Fitting a nanobody to a radical SAM-linked protein

How does a binder grip a surface where charged and oily side chains lie side by side? Covering hydrophobic groups is generally favorable, but a charge stripped of water needs a new partner. That is the problem at this site on a radical SAM-linked protein from Eubacteriales. All structures and binding outcomes here come from computation, not measurement.

Target sequence: MNSKHRLLFCKEGTAKYISHLDLMRTMQRAFLRAELPIRHTEGFNPHAFVSVALPLPVGHASRCELMDFELLDESLLEDVPSRMNPVLPEGLRVLEAYVSQRPFKELAYLRSRLELFYDRGGAEEAGRALRELFSRETLPVTKTSKRKGEIQIDLIPLVRDLEVSADKTVLTVTAIHLAQNPTVNPELLVSALSENVPDFVPDFASYLRLEPLDEALSLFR

Starting nanobody: QVQLQESGGGLVQPGGSLRLSCAASGRTISDYYMSWFRQAPGKEREFVAVARRKTGRGFYADSVQGRFTVSRDDAKNTVYLQMNSLKPEDTAVYYCAIEELTDDGLSRYYWGQGTQVTVSA

This is the structural model for those sequences.
């Protein structure tokens, strides 16, 4: 609620491997290098005040990252993408900058796409197994919690609109999952396979965050 | 069709070094991210390092940062992984991959056959 402006940006390619802390530093430097005057934190070591809606796990791609900031010169808002993009590393690209009207607490769900890779085939069978798991009344999986270590979480109420398609070696999964309280990392869909049907654990998985959604499942911006 | 052939794996003592090579054919690698992954038995394949197209600057998994260096020689269509200060935990099959971005922002990977690295006394 305190920040007045919002970036929409993507994080892809080698930028997927930039940590959350390094992303924050990178974006803060980009505002400075782009000569965009934004609000800074107070204190002895002030830095550009920016806020990311939801941290993206390292190695995940996104087309829809959101960051709040406060531009001190409103006349520059339309110039933010063109000023920032030349100074950003490959794989980070600002798509839009606009006046923020909705607090991040209204971000309730994410739509994500997974590709699960099966080197020796069997992706269609894995897709059927995954659909069967999500047809159950409960689907507990193990999740690591910073405070509690390993805990169990039931995915059935937290994941919806699961869709699968496959060729011989690639299973494509699209799902809507809870973004906050609790945060559902889409890697937990792979945990469900490993804990229940380990023969269908993929050799590799890739993840793409597609859309942030509100409680009504409408696009959050 | 792209083919990737890794080499340079082997048995090494803890603290030792190995240099892996990955020769590509069927595609010129200059346009692609070149990545190294590794897979221990019973585990998912995990990211190790990636070399950028423009600068060749590497990004690394936390577990290997400071010990491993990725590099590329686009003229030889080859990517390298220098592995120093090896630990038993580095034991795995190491895979080279070409990472191609799809229109929707996912990465499509083309994998090599892998080369075994074993770190033991």
């Amino acid at each position: 609620m305190n920040s007045k402006h919002r970036l929409l940006f993507c994080k892809e390619g080698t930028a997927k491997y930039i940590s959350h802390l390094d992303l924050m530093r990178t974006m803060q430097r980009a505002f400075l290098r782009a000569e965009l005057p934004i609000r800074h934190t107070e204190g002895f070591n002030p830095h550009a005040f920016v806020s990311v809606a939801l941290p993206l796990p390292v190695g995940h791609a996104s087309r829809c990252e959101l960051m709040d900031f406060e531009l001190l010169d409103e006349s520059l808002l339309e110039d933010v993408p063109s000023r920032m993009n030349p100074v950003l590393p490959e794989g980070l690209r600002v798509l839009e900058a606009y006046v923020s009207q909705r607090p991040f607490k209204e971000l309730a769900y994410l739509r994500s796409r997974l590709e699960l890779f099966y080197d020796r085939g069997g992706a269609e069978e894995a897709g059927r197994a995954l659909r069967e798991l999500f047809s159950r009344e409960t689907l507990p999986v193990t999740k690591t919690s910073k405070r509690k270590g390993e805990i169990q979480i039931d995915l059935i109420p937290l994941v919806r609109d699961l869709e699968v398609s496959a060729d011989k070696t690639v299973l494509t999964v699209t799902a809507i999952h809870l973004a906050q309280n609790p945060t559902v990392n889409p890697e937990l869909l792979v945990s469900a396979l490993s804990e229940n049907v380990p023969d269908f654990v993929p050799d590799f998985a890739s993840y793409l965050r597609l859309e942030p959604l509100d409680e009504a499942l409408s696009l959050f911006r | 069709q792209v083919q990737l052939q890794e080499s340079g794996g082997g048995l090494v003592q803890p603290g030792g070094s190995l240099r892996l090579s990955c020769a590509a054919s069927g595609r010129t690698i200059s346009d692609y991210y070149m990545s190294w992954f590794r897979q221990a038995p019973g585990k998912e394949r995990e990211f190790v390092a990636v070399a950028r197209r423009k600068t060749g600057r590497g990004f690394y998994a936390d577990s290997v940062q400071g010990r491993f260096t990725v590099s590329r020689d686009d003229a030889k269509n080859t990517v390298y992984l220098q592995m120093n200060s090896l630990k038993p935990e580095d034991t795995a099959v190491y895979y080279c991959a070409i990472e191609e971005l799809t229109d929707d922002g996912l990465s499509r990977y083309y994998w090599g056959q892998g080369t075994q690295v074993t770190v033991s006394a």

Numbering is sequential along each chain and follows no antibody scheme. Every swap is in the binder's recognition loops, CDR1 to CDR3, and each candidate is built from and compared with the best design so far.

1. In CDR3, glutamate 99 forms a salt bridge with target Lys16, and leucine 106 rests against target Arg113, Glu115 and Leu208. If we swap glutamate 99 to arginine and leucine 106 to tryptophan, we see much looser predicted binding. No reliable complex emerges. Arginine may repel the lysine, and tryptophan may be too bulky.

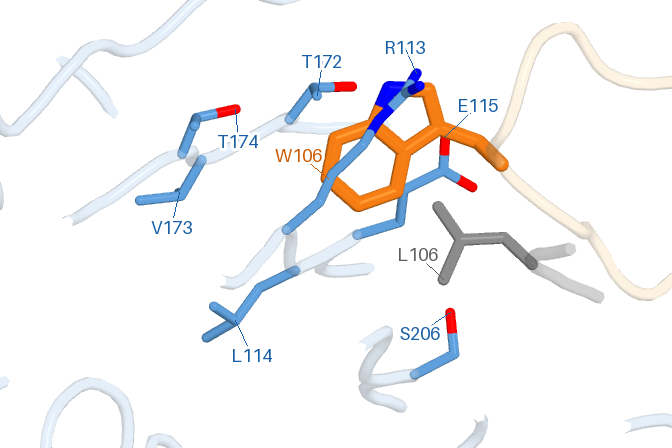
Leucine 106 to tryptophan, overlaid on the earlier pose near target Arg113 and Glu115, with the old side chain gray, the new orange and the target blue. Throughout, dashed lines are the polar contacts of just the one model drawn; the text counts only contacts that most of the models share.

2. This candidate takes CDR2's arginine 52 to leucine and phenylalanine 59 to valine. The arginine touches target Thr14, and the ring covers target Tyr17 and Ile18. The computed result is a loss in affinity, with the binder's placement uncertain. Valine may be too short to replace the ring.

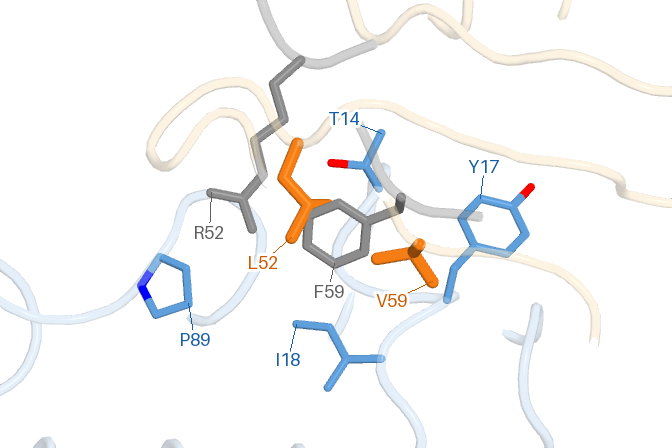
Arginine 52 to leucine and phenylalanine 59 to valine, near target Thr14, Tyr17 and Ile18.

3. We swap glycine 105 to threonine, leucine 106 to aspartate and tyrosine 109 to arginine. Glycine grazes the target, leucine lies on its strands, and tyrosine contacts its Phe204 while hydrogen-bonding to its Lys16. This variant is predicted to bind far less strongly. It finds no dependable pose, perhaps because charges replace two packing side chains.

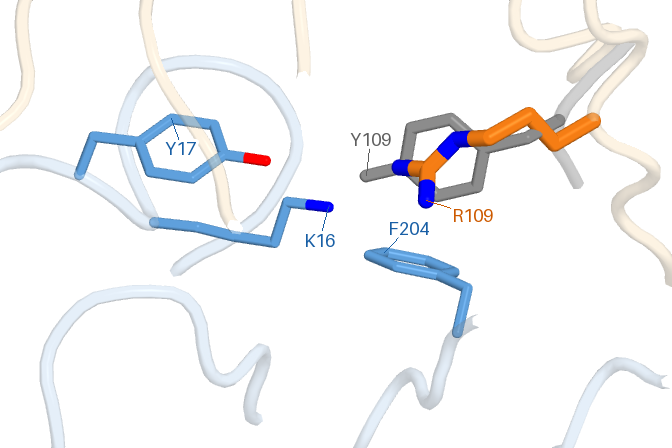
Tyrosine 109 to arginine, overlaid on the earlier pose near target Lys16 and Phe204.

4. Here we change arginine 52 to glutamate, leucine 101 to tyrosine and leucine 106 to phenylalanine. The old residues meet, respectively, target Thr14, the target's Glu12–Gly13 loop and its strands. The variant is expected to gain affinity, and all three swaps carry forward. Binder Tyr101 keeps the loop contacts and adds hydrogen bonds to target Lys16 and the Gly13 backbone, while binder Phe106 lies across target Arg113 and Glu115. Framework Glu44 also reaches target Val201. These gains plausibly outweigh two costs: binder Glu52 sits near the like-charged target Glu90, and binder Asp104 loses its salt bridge with target Arg113.

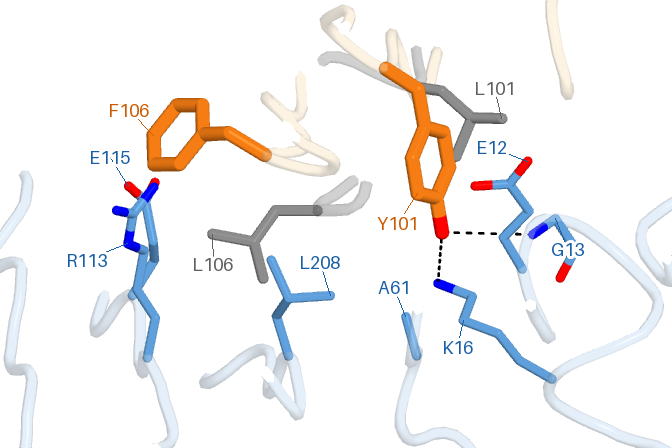
Leucine 101 to tyrosine and leucine 106 to phenylalanine, near target Gly13, Lys16, Arg113 and Glu115.

5. The swaps are arginine 53 to serine, tyrosine 101 to tryptophan and glycine 105 to glutamine. Arginine, in CDR2, pairs with target Glu90, tyrosine bonds to target Gly13 and Lys16, and glycine skims target Arg63 and Leu208. Together they produce a large loss in predicted binding, leaving no trustworthy pose. Removing both a salt bridge and the tyrosine hydroxyl may be responsible.

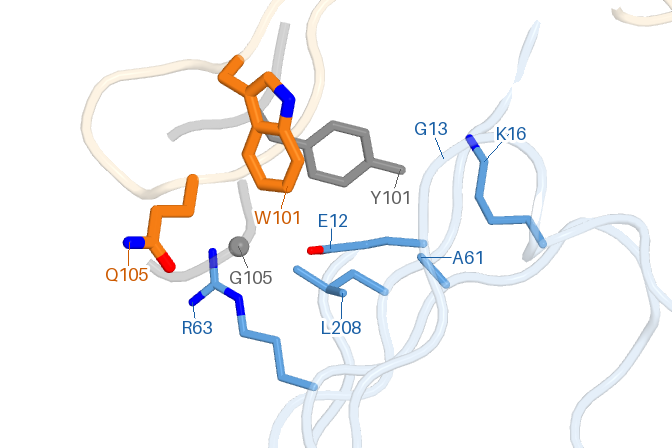
Tyrosine 101 to tryptophan and glycine 105 to glutamine, near target Gly13, Lys16 and Arg63.

6. Two binder tyrosines hydrogen-bond to target Lys16, with Tyr109 also touching target Phe117 and Phe204. On swapping tyrosine 101 to aspartate and tyrosine 109 to glycine, modelled binding deteriorates. The nanobody shifts to a different pose, where Asp101 only brushes target Val58 and Lys146, and Gly109 target Ser19. The rings probably help hold the earlier orientation.

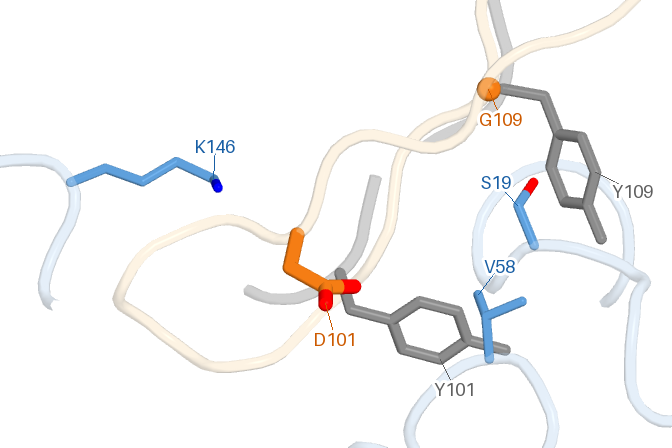
Tyrosine 101 to aspartate and tyrosine 109 to glycine near target Ser19, Val58 and Lys146, with the old binder overlaid on the new pose.

7. Binder Glu52 meets target Thr14 and Glu90, Tyr101 holds the target's Gly13 loop, and Ser107 grazes target Glu115 and Ser206. If we take glutamate 52 to asparagine, tyrosine 101 to histidine and serine 107 to lysine, predicted binding is much looser. The geometry is unresolved, but histidine may fall short of tyrosine's partners, and lysine may crowd the interface.

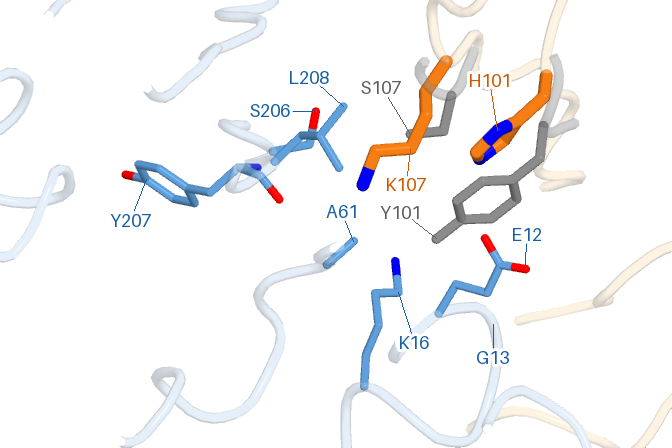
Tyrosine 101 to histidine and serine 107 to lysine, overlaid on the earlier pose near target Gly13, Lys16 and Ser206.

8. This candidate changes tyrosine 33 to proline in CDR1 and aspartate 104 to asparagine in CDR3. The tyrosine covers target Gly13, Thr14 and Glu90, while the aspartate hardly reaches target Arg63 and Arg113. The computed result is a gain in affinity, so both swaps stay. Pro33 only brushes target Thr14, Asn104 skims target Arg113, and binder Glu44 leaves target Val201. The contacts do not explain this gain.

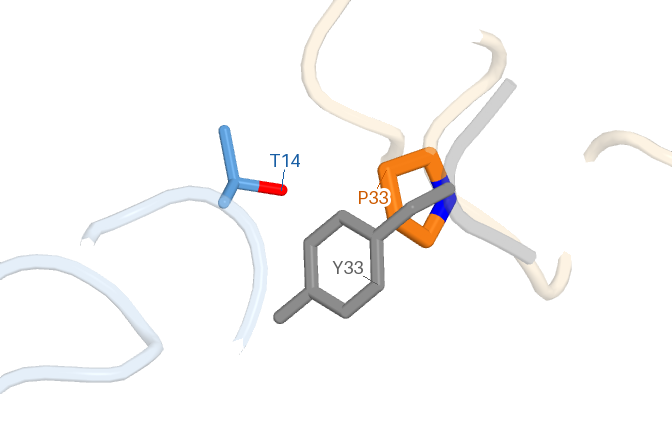
Tyrosine 33 to proline near target Thr14, with the old binder overlaid on the new pose.

9. We swap glycine 58 to alanine and tyrosine 109 to phenylalanine. The glycine has no lasting target contact, and the tyrosine now simply leans on target Phe204. This variant is predicted to bind more strongly and becomes the best design so far. Phe109 keeps the ring contact, suggesting the hydroxyl is dispensable, and Ala58 remains unengaged. Binder Glu52 gains a hydrogen bond to target Thr14, while binder Arg53 loses packing against target Glu90 but keeps their salt bridge. Neither swap can be credited alone.

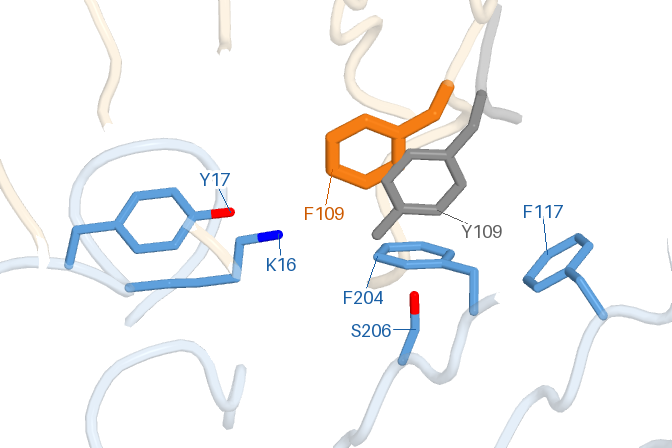
Tyrosine 109 to phenylalanine, near target Lys16, Phe117 and Phe204.

10. Binder Arg53 pairs with target Glu90, and Gly105 lightly touches target Glu12, Ala61, Arg63 and Leu208. Changing arginine 53 to leucine and glycine 105 to leucine is expected to cost affinity. Leu105 settles against target Arg63, but Leu53 scarcely meets target Glu90, and binder Glu52 leaves target Thr14 and sits near that acid. The arginine may help offset these neighboring negative charges.

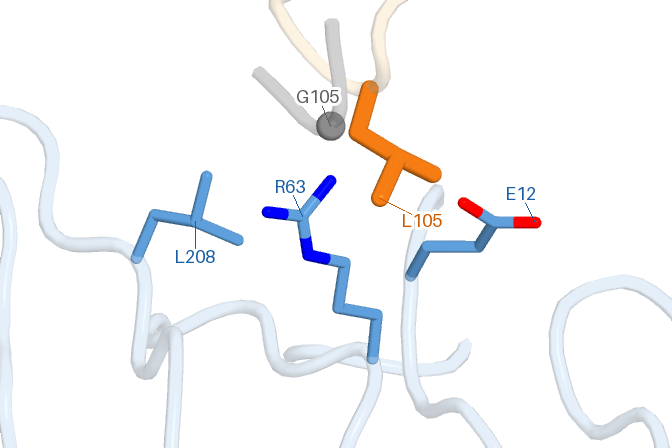
Glycine 105 to leucine, near target Glu12, Arg63 and Leu208.

11. The swaps are threonine 102 to serine, glycine 105 to asparagine and phenylalanine 106 to isoleucine. The first two positions make little or no contact, whereas the ring now spans target Arg113 to Glu115 and Ser206 to Leu208. The combination produces a large loss in predicted binding. Ser102 and Asn105 add little, and Ile106 merely grazes target Arg113 and Glu115, so lost ring packing is the likeliest cause.

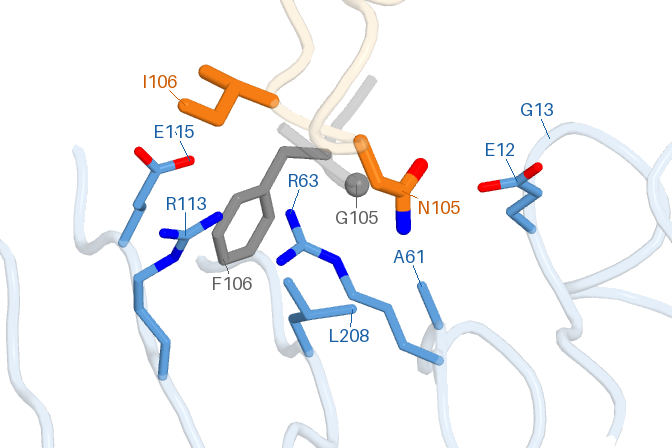
Glycine 105 to asparagine and phenylalanine 106 to isoleucine, near target Arg63, Arg113 and Glu115.

12. Binder Phe59 covers target Tyr17 and Ile18, and Phe106 covers the target's strands. On swapping phenylalanine 59 to methionine and phenylalanine 106 to aspartate, modelled binding deteriorates. Met59 retains both contacts and adds target Thr14. Asp106 forms a salt bridge with target Arg113 but lies near the negative target Glu115, apparently a poor trade for broad packing.

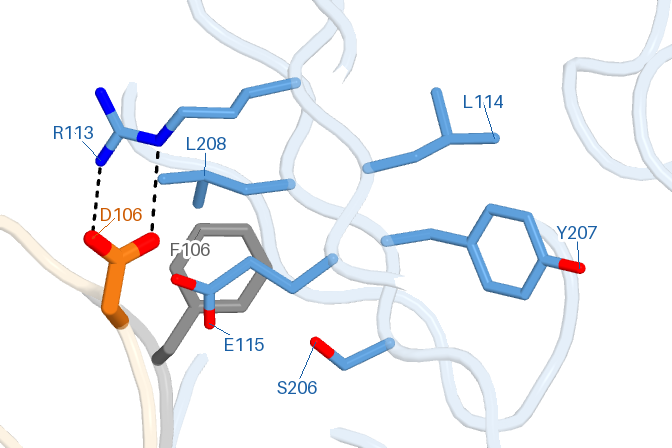
Phenylalanine 106 to aspartate, near target Arg113, Glu115 and Leu208.

13. In CDR2, Val50 sits against target Thr14 and Tyr17, and Glu52 bonds to that threonine; CDR3's Phe109 meets target Phe204. If we swap valine 50 to asparagine, glutamate 52 to tyrosine and phenylalanine 109 to leucine, we see much looser predicted binding. No convincing complex forms, possibly because both nonpolar packing and a hydrogen bond suffer.

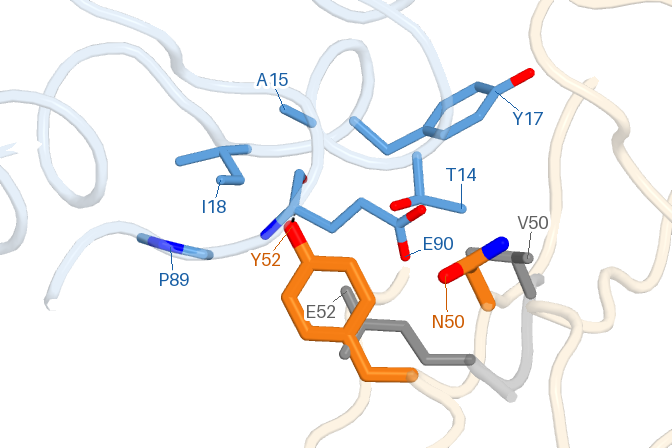
Valine 50 to asparagine and glutamate 52 to tyrosine, near target Thr14, Tyr17 and Glu90.

14. This candidate takes valine 50 to tyrosine, beside target Thr14 and Tyr17, and phenylalanine 106 to aspartate, on the target's strands. The computed result is a large loss in affinity, with no reliable pose. Candidate 12 still docks with Asp106, which suggests that tyrosine is too large for position 50.

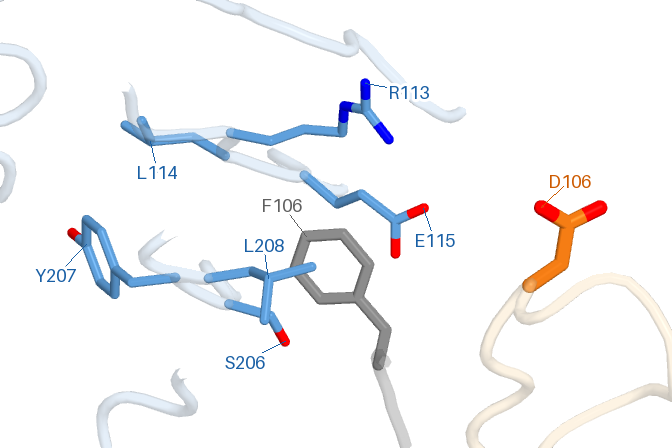
Phenylalanine 106 to aspartate, overlaid on the earlier pose near target Arg113, Glu115 and Leu208.

15. We change glutamate 52 to lysine, serine 107 to arginine and phenylalanine 109 to leucine. Glutamate bonds to target Thr14, serine skims target Gly13 and Lys16, and the ring meets target Phe204. This variant is predicted to bind far less strongly. Its placement is uncertain, but added positive charge near target Lys16 and the missing ring could both contribute.

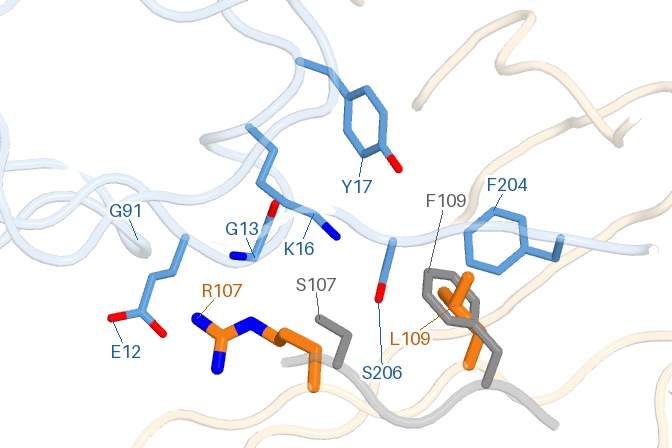
Serine 107 to arginine and phenylalanine 109 to leucine, near target Lys16 and Phe204.

16. The swaps are phenylalanine 59 to glutamine, tyrosine 101 to glutamine and asparagine 104 to glutamate. Phenylalanine covers target Tyr17 and Ile18, tyrosine now touches target Gly13 and Glu90 and bonds to the Thr14 backbone, and asparagine makes only glancing contacts. The variant is expected to lose affinity. Gln101 hydrogen-bonds to target Glu12 and Gly13, as does binder Glu99 to target Tyr17, while Glu104 grazes target Arg63. However, Gln59 misses target Ile18, and binder Glu52 releases target Thr14. The new hydrogen bonds seemingly cannot repay the lost packing.

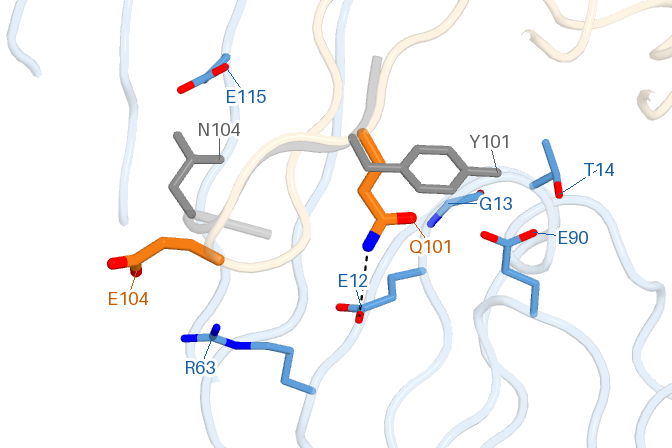
Tyrosine 101 to glutamine and asparagine 104 to glutamate, near target Glu12, Gly13 and Arg63.

The overall best is candidate 9, carrying Pro33, Glu52, Ala58, Tyr101, Asn104, Phe106 and Phe109. It has a confidently modelled interface and is predicted to bind far better than the start.

Its sequence: QVQLQESGGGLVQPGGSLRLSCAASGRTISDYPMSWFRQAPGKEREFVAVAERKTGRAFYADSVQGRFTVSRDDAKNTVYLQMNSLKPEDTAVYYCAIEEYTDNGFSRFYWGQGTQVTVSA

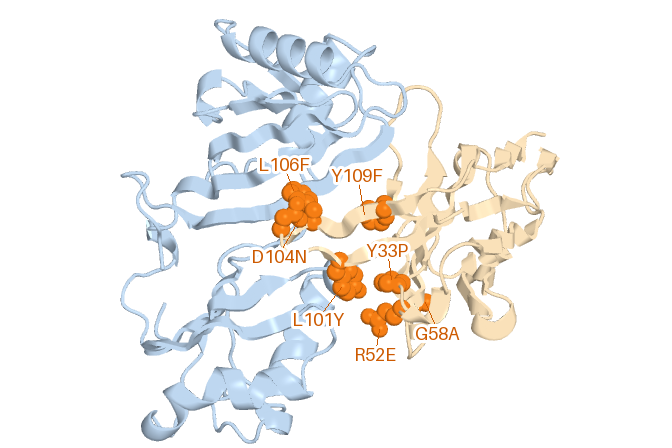
The whole complex, with the target pale blue, the binder pale orange and side chains that differ from the start as orange spheres.

The predictions favor a binder with well-placed aromatic rings: Phe106 across the target's strands, Tyr101 on its Gly13 loop, Phe59 and framework Phe47 at its Tyr17, and Phe109 with framework Phe37 and Trp111 around its Phe204. A compact, nonpolar Val50 suits the space beside target Thr14.

They also favor keeping polar partners around those rings. Binder Glu99 pairs with target Lys16, Arg53 with target Glu90 and framework Arg45 with target Asp119, while Glu52 hydrogen-bonds to target Thr14. Because swaps always come in groups, advice on single positions is an inference. Still, the predictions argue against trading the rings at 59, 101, 106 and 109 for smaller or charged side chains, breaking the salt bridges at 53 and 99, or placing a long, positive side chain at 107.